Antibody substitutions against an immunity protein 63 domain

A helical glutamine, hydrogen-bonded by two of the starting antibody's loops, marks this site on an immunity protein 63 domain-containing protein from Flavobacteriaceae. All structures and outcomes here are computed predictions, untested by experiment.

Target: MDILEIEKIIKNFSDLSFIGLSFKLPVYTEGDFYIIGVDYEDKIGVNHSNHSVYSLSESILFINSSLNQLLDCLLFFTKNFDFQEEYSDTLRSEKLKTIKSHFLKIDTPCLDSNTWWSYILEQVEEGIL

Starting antibody Fv: VH: EVQLVQSGAEVKKPGASVKVSCKASGYRFLLQALHWVRQAPGQGLEWIGGINPRENKAFYRRKFQGRVTMTADTSTSTVYMELSSLRSEDTAVYYCARQDVSTKAFEYWGQGTLVTVSS VL: DVQVTQSPSSLSASVGDRVTITCRSSESIDDDRDGNYFSWYLHKPGKAPQLLIYEISSLLSGVPDRFSGSGSGTDFTLTISSLQPEDFATYYCQQKYNGVRTFGQGTKVEIK

Predicted structure:
């Protein structure tokens, strides 16, 4: 997967916003990664070798096994959860159970311990948006 | 090498406010919530609330709503808890603690901050 | 708010004794809401609390296997199979239910 193919994919999602995550063009190379966007101050990169997606800071944190799986997870989340809605704790937990189950079908590794999604979903479950 | 380092002991009069800090290091600050738990003399542990630093959004036990404010400063990786309208029963050791996503429990704790409220 | 009642409030025991501490919650965790958010802590004067057991029965890495947790619904138990000198402390259970964390009142384990 080269830089032009990645740009083609994320061009359709350049206006996506997900709690500080945004995709940015142009895609550029930095070290072993194609930089495709940011999550607040952290860069989001696609690894040249394995094509997996990582959050980059003083450490490297796994997000998804591929860019398409990241986008599928983001689309499913945003269709099933609204950050501006005040859910009861019960309803929030039910929605997150549904989201986690679907994420495991899309990309099982994304919910392993100490992944970007594992931290994000825990924060959402806490009622902290 | 996760560390939570809290500000020093405080002595306050009834009706005043106190602001306790908790500086985090050794992990990605924006990815995990920090919580506050206190222990009054001769009493058990009492959860006060927590804060998600990503959105600077706090949630509080109902008992403390209206008196407690939690904030986060991402530039210094520091969380603050401010408790207002202090009473003698607010005398306690205040701990910050981090819930870990893998254990879903408070695995890491600060050293504690003694707040004494006396007339 | 959920209430968690811990018993006994204190006990005296000798090194080598089997110790059992129980917590009863006013709300069942068998609901699909919070699942396994139940944990046990050890607390000594002048020190921060220390996590022992999470998710009802899972032992934190580095905690001796003489500690075990069990329970379901509203009833939970911490067991120390053979009490050691370093185990004299106050123990707390903690439940998360609908976002609220509630500690038991504590059980002080003292030397007989």
């Amino acid at each position: 997967m080269d830089i032009l193919e990645i740009e083609k994919i994320i061009k359709n999602f350049s206006d996506l916003s997900f709690i500080g995550l945004s995709f940015k063009l142009p895609v550029y190379t930095e070290g072993d990664f194609y930089i495709i966007g940011v999550d607040y101050e952290d860069k989001i990169g696609v690894n040249h070798s394995n094509h997996s997606v990582y959050s980059l800071s003083e450490s490297i944190l796994f997000i998804n096994s591929s860019l398409n799986q990241l986008l599928d997870c983001l689309l499913f989340f945003t269709k099933n959860f609204d950050f501006q809605e005040e859910y009861s704790d019960t309803l929030r937990s039910e929605k997150l159970k549904t989201i986690k189950s679907h994420f495991l079908k899309i990309d099982t590794p994304c919910l392993d311990s100490n992944t970007w999604w594992s931290y994000i979903l825990e924060q959402v479950e806490e009622g902290i948006l | 090498e996760v560390q939570l380092v809290q500000s020093g002991a405080e002595v306050k009069k009834p009706g005043a406010s106190v602001k306790v800090s908790c500086k985090a290091s050794g992990y990605r600050f924006l990815l995990q919530a920090l919580h506050w738990v206190r222990q009054a003399p001769g009493q058990g542990l009492e959860w006060i609330g927590g804060i998600n630093p990503r959105e600077n959004k706090a949630f509080y036990r109902r008992k403390f709503q209206g008196r407690v404010t939690m904030t986060a400063d991402t530039s210094t990786s520091t969380v603050y808890m401010e408790l207002s309208s202090l009473r003698s029963e607010d005398t306690a050791v205040y701990y910050c603690a981090r819930q870990d996503v893998s254990t879903k429990a408070f695995e890491y704790w600060g050293q504690g901050t003694l707040v004494t409220v006396s007339s | 708010d959920v209430q968690v009642t811990q018993s006994p409030s204190s006990l005296s025991a000798s090194v080598g004794d089997r110790v059992t501490i129980t917590c009863r919650s006013s709300e069942s965790i068998d609901d699909d809401r919070d699942g396994n958010y139940f944990s046990w802590y050890l607390h000594k004067p002048g020190k921060a609390p220390q996590l022992l057991i999470y998710e009802i029965s899972s032992l934190l890495s580095g905690v001796p296997d003489r500690f075990s947790g069990s329970g379901s619904g509203t009833d939970f138990t911490l067991t120390i199979s053979s009490l050691q000198p370093e185990d004299f402390a106050t123990y707390y259970c903690q439940q998360k239910y609908n976002g609220v964390r509630t500690f038991g009142q504590g059980t002080k384990v003292e030397i007989k």

Numbering is sequential along each chain. Antibody residues are marked heavy or light, and all others belong to the target. Each mutant is built on and compared with the reference, the best design so far.

The first mutant is light p.Asn98Tyr in CDR-L3, where the asparagine grazes Asp89. It is predicted to bind far more tightly and becomes the reference. The tyrosine rests against Asp89, probably filling space the shorter amide leaves open. Heavy Lys104 also gains a salt bridge to Glu125, while light Tyr37 loses its hydrogen bond to Glu122.

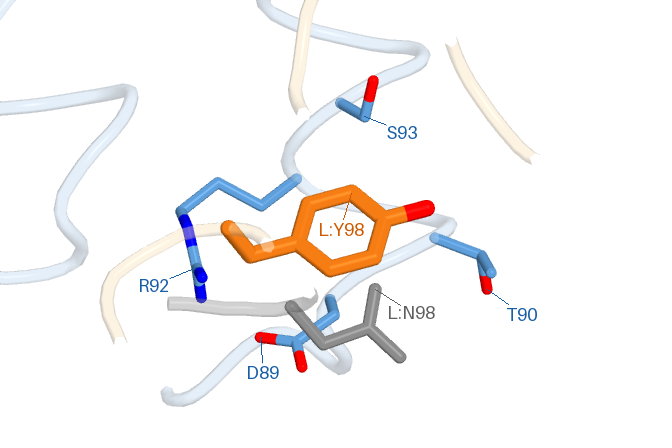
Light p.Asn98Tyr, old side chain gray and new orange, with target Asp89, Thr90, Arg92 and Ser93 in blue. Each close-up shows one of several predicted models, with close polar atoms joined by dashes; a bond that most other predictions lack is treated as absent in the text.

Next, heavy p.Arg54His accompanies light p.Lys96Ile. The CDR-H2 arginine pairs with Asp39, hydrogen-bonds to the Ile19 backbone and lies against Ile19, Tyr40 and Ile120; the CDR-L3 lysine pairs with Glu126. Predicted binding is far weaker. The antibody cannot be placed reliably, and either missing positive charge could contribute.

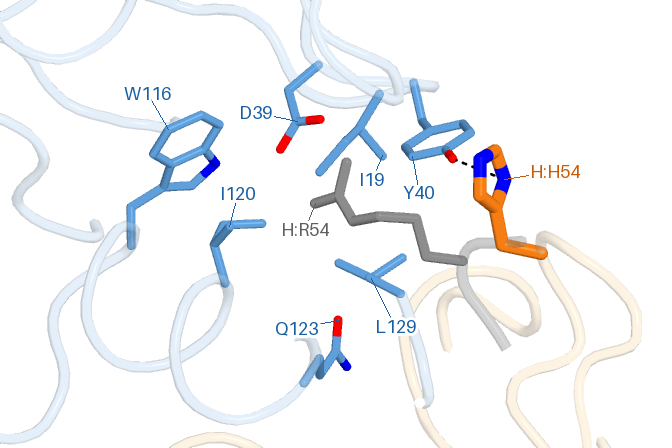
Heavy p.Arg54His with target Ile19, Asp39, Tyr40 and Ile120.

Heavy p.Val101Tyr enlarges a CDR-H3 residue touching Ser118, Tyr119 and Glu122. The mutant is predicted to bind about as tightly, so the reference stands. The ring keeps those contacts and reaches Ser113, a gain perhaps offset by heavy Lys104 releasing Glu125.

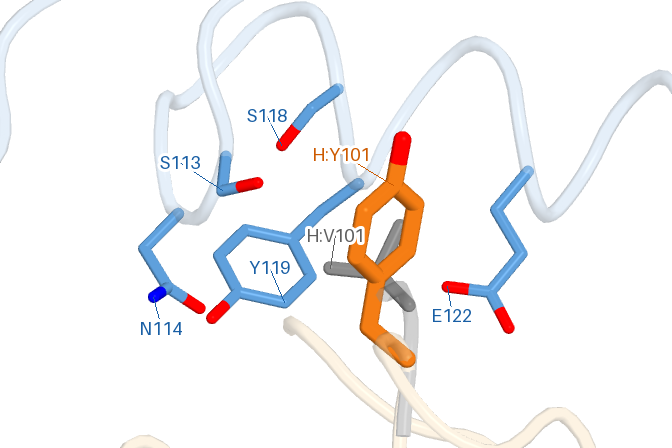
Heavy p.Val101Tyr with target Ser113, Ser118, Tyr119 and Glu122.

Heavy p.Arg54Val and heavy p.Val101Phe together replace the partner of Asp39 and the valine beside Tyr119. This pair is predicted to bind far more weakly. No dependable arrangement emerges. Since heavy position 101 tolerates tyrosine, suspicion falls on losing the arginine.

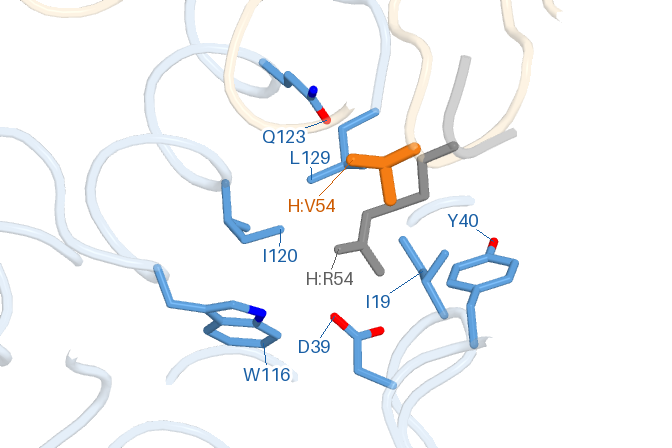
Heavy p.Arg54Val, overlaid on the earlier design's pose, with target Ile19, Asp39 and Tyr40.

Light p.Gly35Trp alters a CDR-L1 glycine that just reaches Glu125. Modelled binding is much weaker. With the complex uncertain, contacts offer no explanation, though tryptophan may crowd the interface or distort the loop.

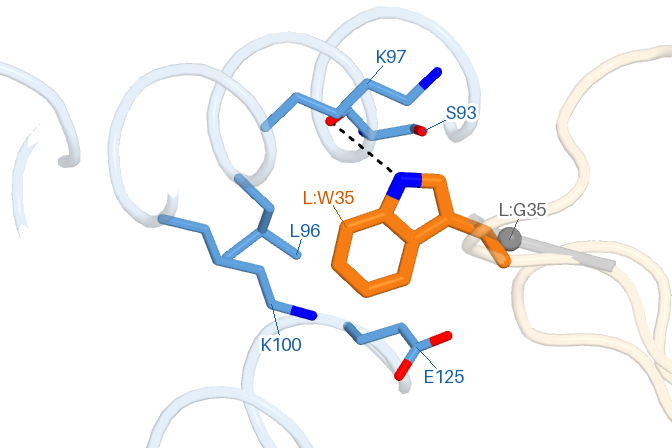
Light p.Gly35Trp with target Ser93, Lys97, Lys100 and Glu125.

In CDR-H3, heavy p.Gln99Leu replaces an amide hydrogen-bonded to Glu122 and Glu126. The mutant is predicted to bind more weakly. Leucine merely brushes Glu126 and its side chain cannot donate hydrogen bonds, so it probably suits these carboxylates poorly.

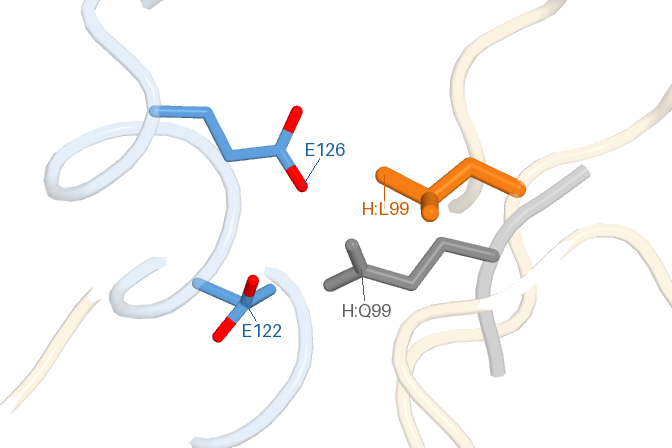
Heavy p.Gln99Leu with target Glu122 and Glu126.

Light p.Arg101Lys changes a CDR-L3 residue salt-bridged to Glu126. Predicted to bind more tightly, this mutant becomes the reference. The bridge persists, heavy Asn52 gains a hydrogen bond to Gln123 and heavy Arg54 meets Leu129, although two other salt bridges disappear. The smaller side chain may let neighbouring loops settle differently.

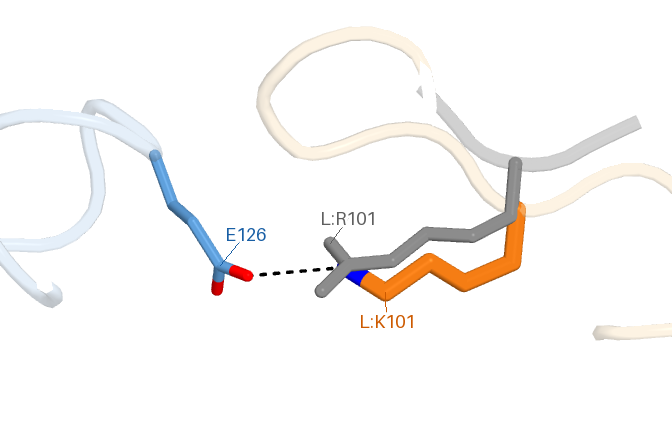
Light p.Arg101Lys with target Glu126.

Heavy p.Gln32Tyr replaces a CDR-H1 glutamine lying against Tyr119. Predicted binding weakens. The new ring touches and hydrogen-bonds to Tyr119, but heavy Arg54 loses its bond to the Ile19 backbone, which may outweigh the local gain.

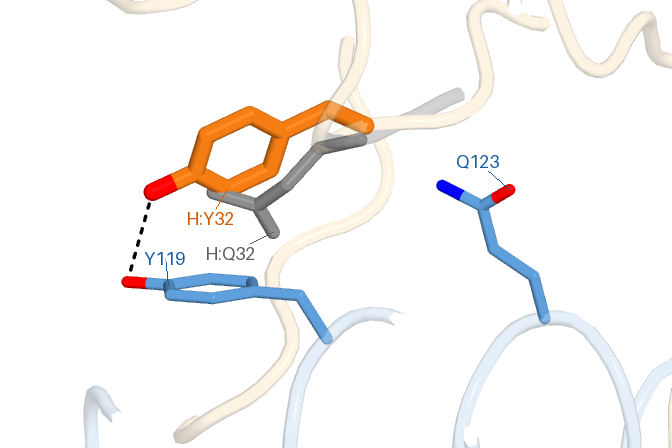
Heavy p.Gln32Tyr with target Tyr119 and Gln123.

The same heavy p.Gln32Tyr now comes with light p.Gly99Ala, at a CDR-L3 glycine skimming Glu126. The pair is predicted to bind more tightly, and both enter the reference. The tyrosine engages Tyr119 as before, while alanine lightly touches Glu126 and Ile128. Only the alanine separates this mutant from the preceding one, so it earns the credit in this background, possibly by stiffening its loop.

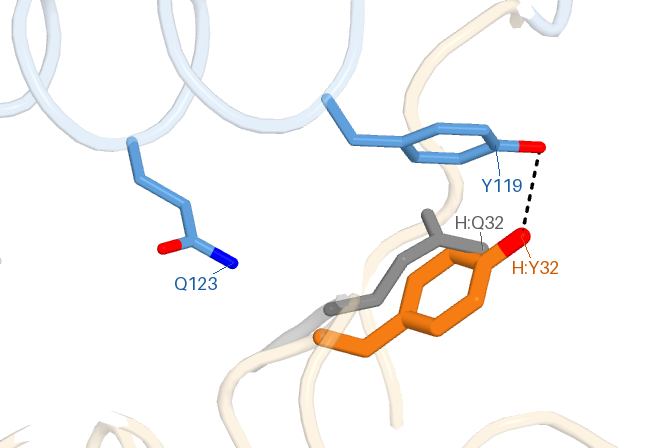
Heavy p.Gln32Tyr in the double mutant, with target Tyr119 and Gln123.

Heavy p.Asn56Ser is paired with light p.Lys101Ser. The CDR-H2 asparagine has no persistent contact, and the lysine by now only grazes Glu126. Tighter binding is predicted, and both are carried forward. Neither serine steadily touches the target, but heavy Lys104 gains a salt bridge to Glu126 and framework heavy Thr74 meets Tyr40, while heavy Tyr32 leaves Tyr119. Room may have opened around Glu126, though the two substitutions' effects cannot be separated.

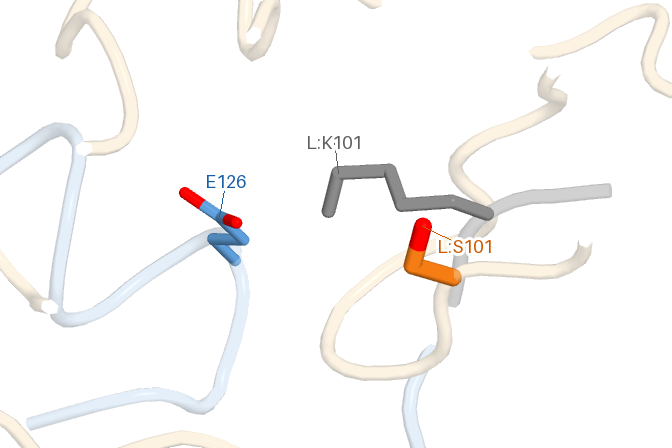
Light p.Lys101Ser with target Glu126.

Light p.Arg33Asp reverses a CDR-L1 charge that pairs with Glu122 and Glu125. Predicted binding is essentially unchanged, and the reference stays. The aspartate makes no lasting contact, but light Asp34 picks up a salt bridge to Lys97, which may compensate.

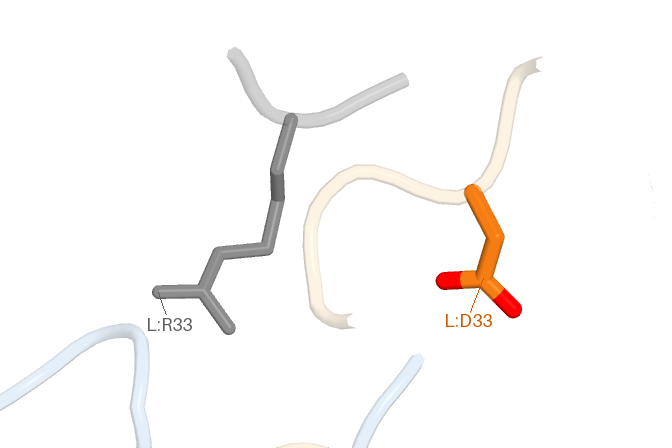
Light p.Arg33Asp, with the old binder overlaid on the new pose and no target residue near enough to draw.

Heavy p.Leu31Phe and heavy p.Lys104Glu alter a CDR-H1 leucine against Leu61 and Tyr119 and the CDR-H3 lysine bridging Glu122 and Glu126. The mutant is predicted to bind about equally well and is not kept. Phenylalanine adds contact with Trp116. The glutamate sits near both like charges yet still leans on Glu126. Extra aromatic contact might balance the repulsion, but neither substitution is tested alone.

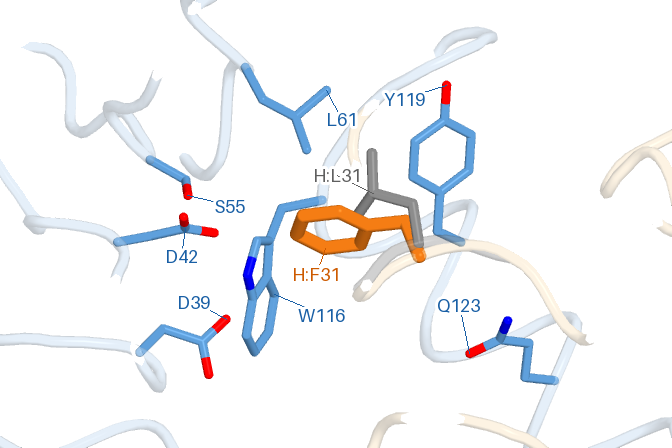
Heavy p.Leu31Phe with target Leu61, Trp116, Tyr119 and Gln123.

Heavy p.Arg54Asn changes only the arginine that pairs with Asp39 amid Ile19, Tyr40, Ile120 and Leu129. It is predicted to bind far more weakly. No trustworthy complex results. Like histidine and valine, asparagine presumably lacks the reach and charge to cross this hydrophobic surface and satisfy the aspartate.

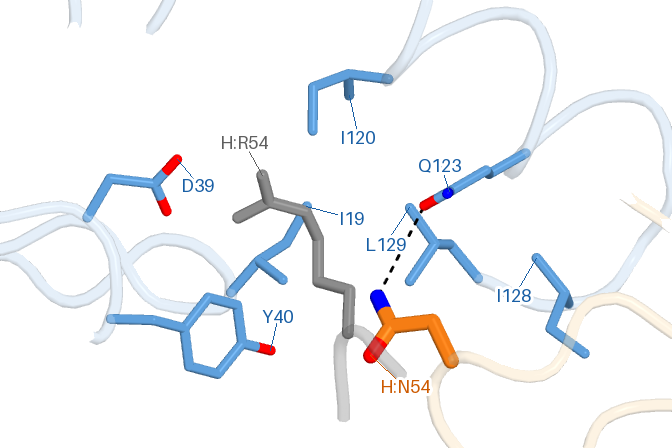
Heavy p.Arg54Asn with target Ile19, Asp39, Tyr40, Ile120 and Leu129.

Heavy p.Val101Ala and light p.Arg33Lys replace the valine on Tyr119 and Glu122 and the arginine bridging Glu122 and Glu125. Computed binding hardly moves, leaving the reference in place. Alanine retains Tyr119, and lysine only brushes Ser93. Both positions again appear tolerant.

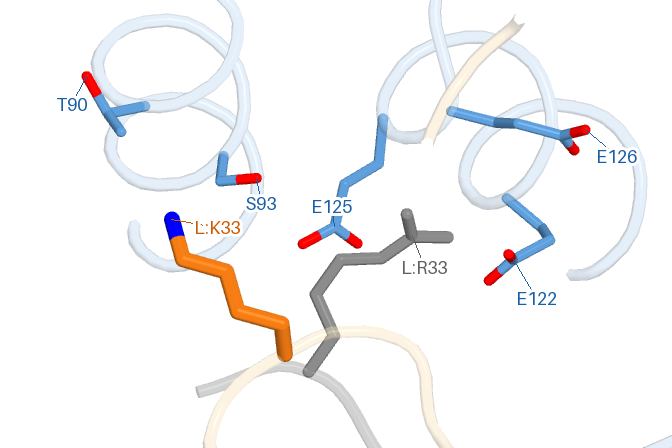
Light p.Arg33Lys with target Ser93, Glu122 and Glu125.

Heavy p.Glu55Phe comes with light p.Tyr98Gly. The CDR-H2 glutamate touches Ile19 and hydrogen-bonds to Tyr40; the tyrosine rests on Asp89 and Glu126. This mutant is predicted to bind much more weakly. Phenylalanine contacts Ile19, Phe83, Val124 and Ile128 but forfeits the Tyr40 bonds, and glycine holds nothing steadily. Losing the tyrosine is a plausible cause, given its earlier benefit, but either substitution could be costly.

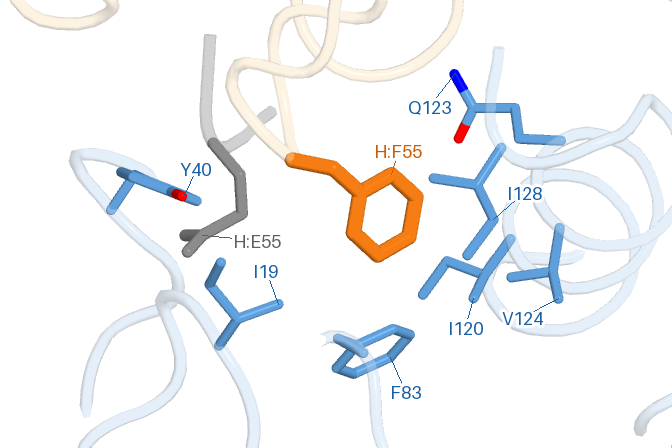
Heavy p.Glu55Phe with target Ile19, Tyr40, Phe83, Val124 and Ile128.

Heavy p.Lys104Asn replaces the lysine that lies against and pairs with Glu122 and Glu126. Far weaker binding is predicted. Asparagine makes no stable contact, and light Arg33 loses Glu125. Because glutamate is tolerated here alongside heavy Phe31, lost reach may matter as well as lost charge.

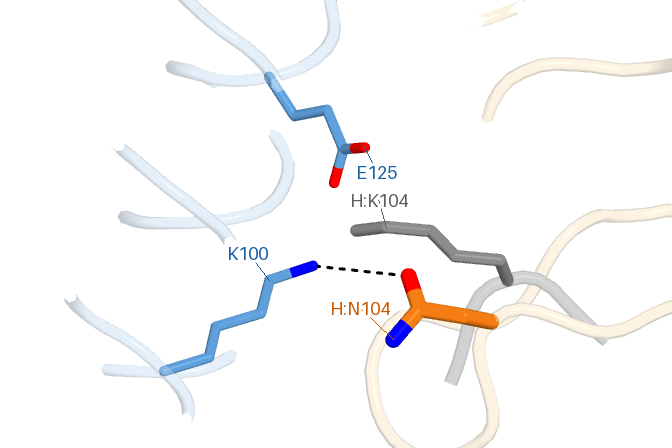
Heavy p.Lys104Asn, with the old binder overlaid on the new pose, and target Lys100 and Glu125.

The best design overall carries heavy p.Gln32Tyr and p.Asn56Ser with light p.Asn98Tyr, p.Gly99Ala and p.Arg101Ser. It is predicted to bind far more tightly than the start, with a confidently modelled interface.

Final Fv: VH: EVQLVQSGAEVKKPGASVKVSCKASGYRFLLYALHWVRQAPGQGLEWIGGINPRESKAFYRRKFQGRVTMTADTSTSTVYMELSSLRSEDTAVYYCARQDVSTKAFEYWGQGTLVTVSS VL: DVQVTQSPSSLSASVGDRVTITCRSSESIDDDRDGNYFSWYLHKPGKAPQLLIYEISSLLSGVPDRFSGSGSGTDFTLTISSLQPEDFATYYCQQKYYAVSTFGQGTKVEIK

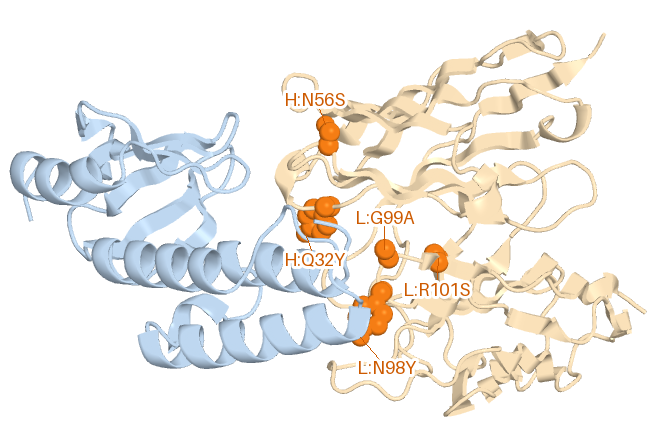
The final complex, target pale blue and antibody pale orange, with side chains that differ from the start as orange spheres.

The predictions favor arginine at heavy 54, reaching Asp39 across hydrophobic residues, and long polar partners for Glu122 and Glu126: glutamine at heavy 99 and lysine at heavy 104. In CDR-L3 they favor tyrosine at light 98 against Asp89, alanine at light 99 and something smaller than arginine at light 101, with the alanine and serine seen only in combinations. Heavy 101 and light 33 accept varied side chains. The changes to avoid are shortening heavy Arg54, placing a short neutral residue at heavy 104, making heavy 99 hydrophobic and putting tryptophan's bulk at light 35.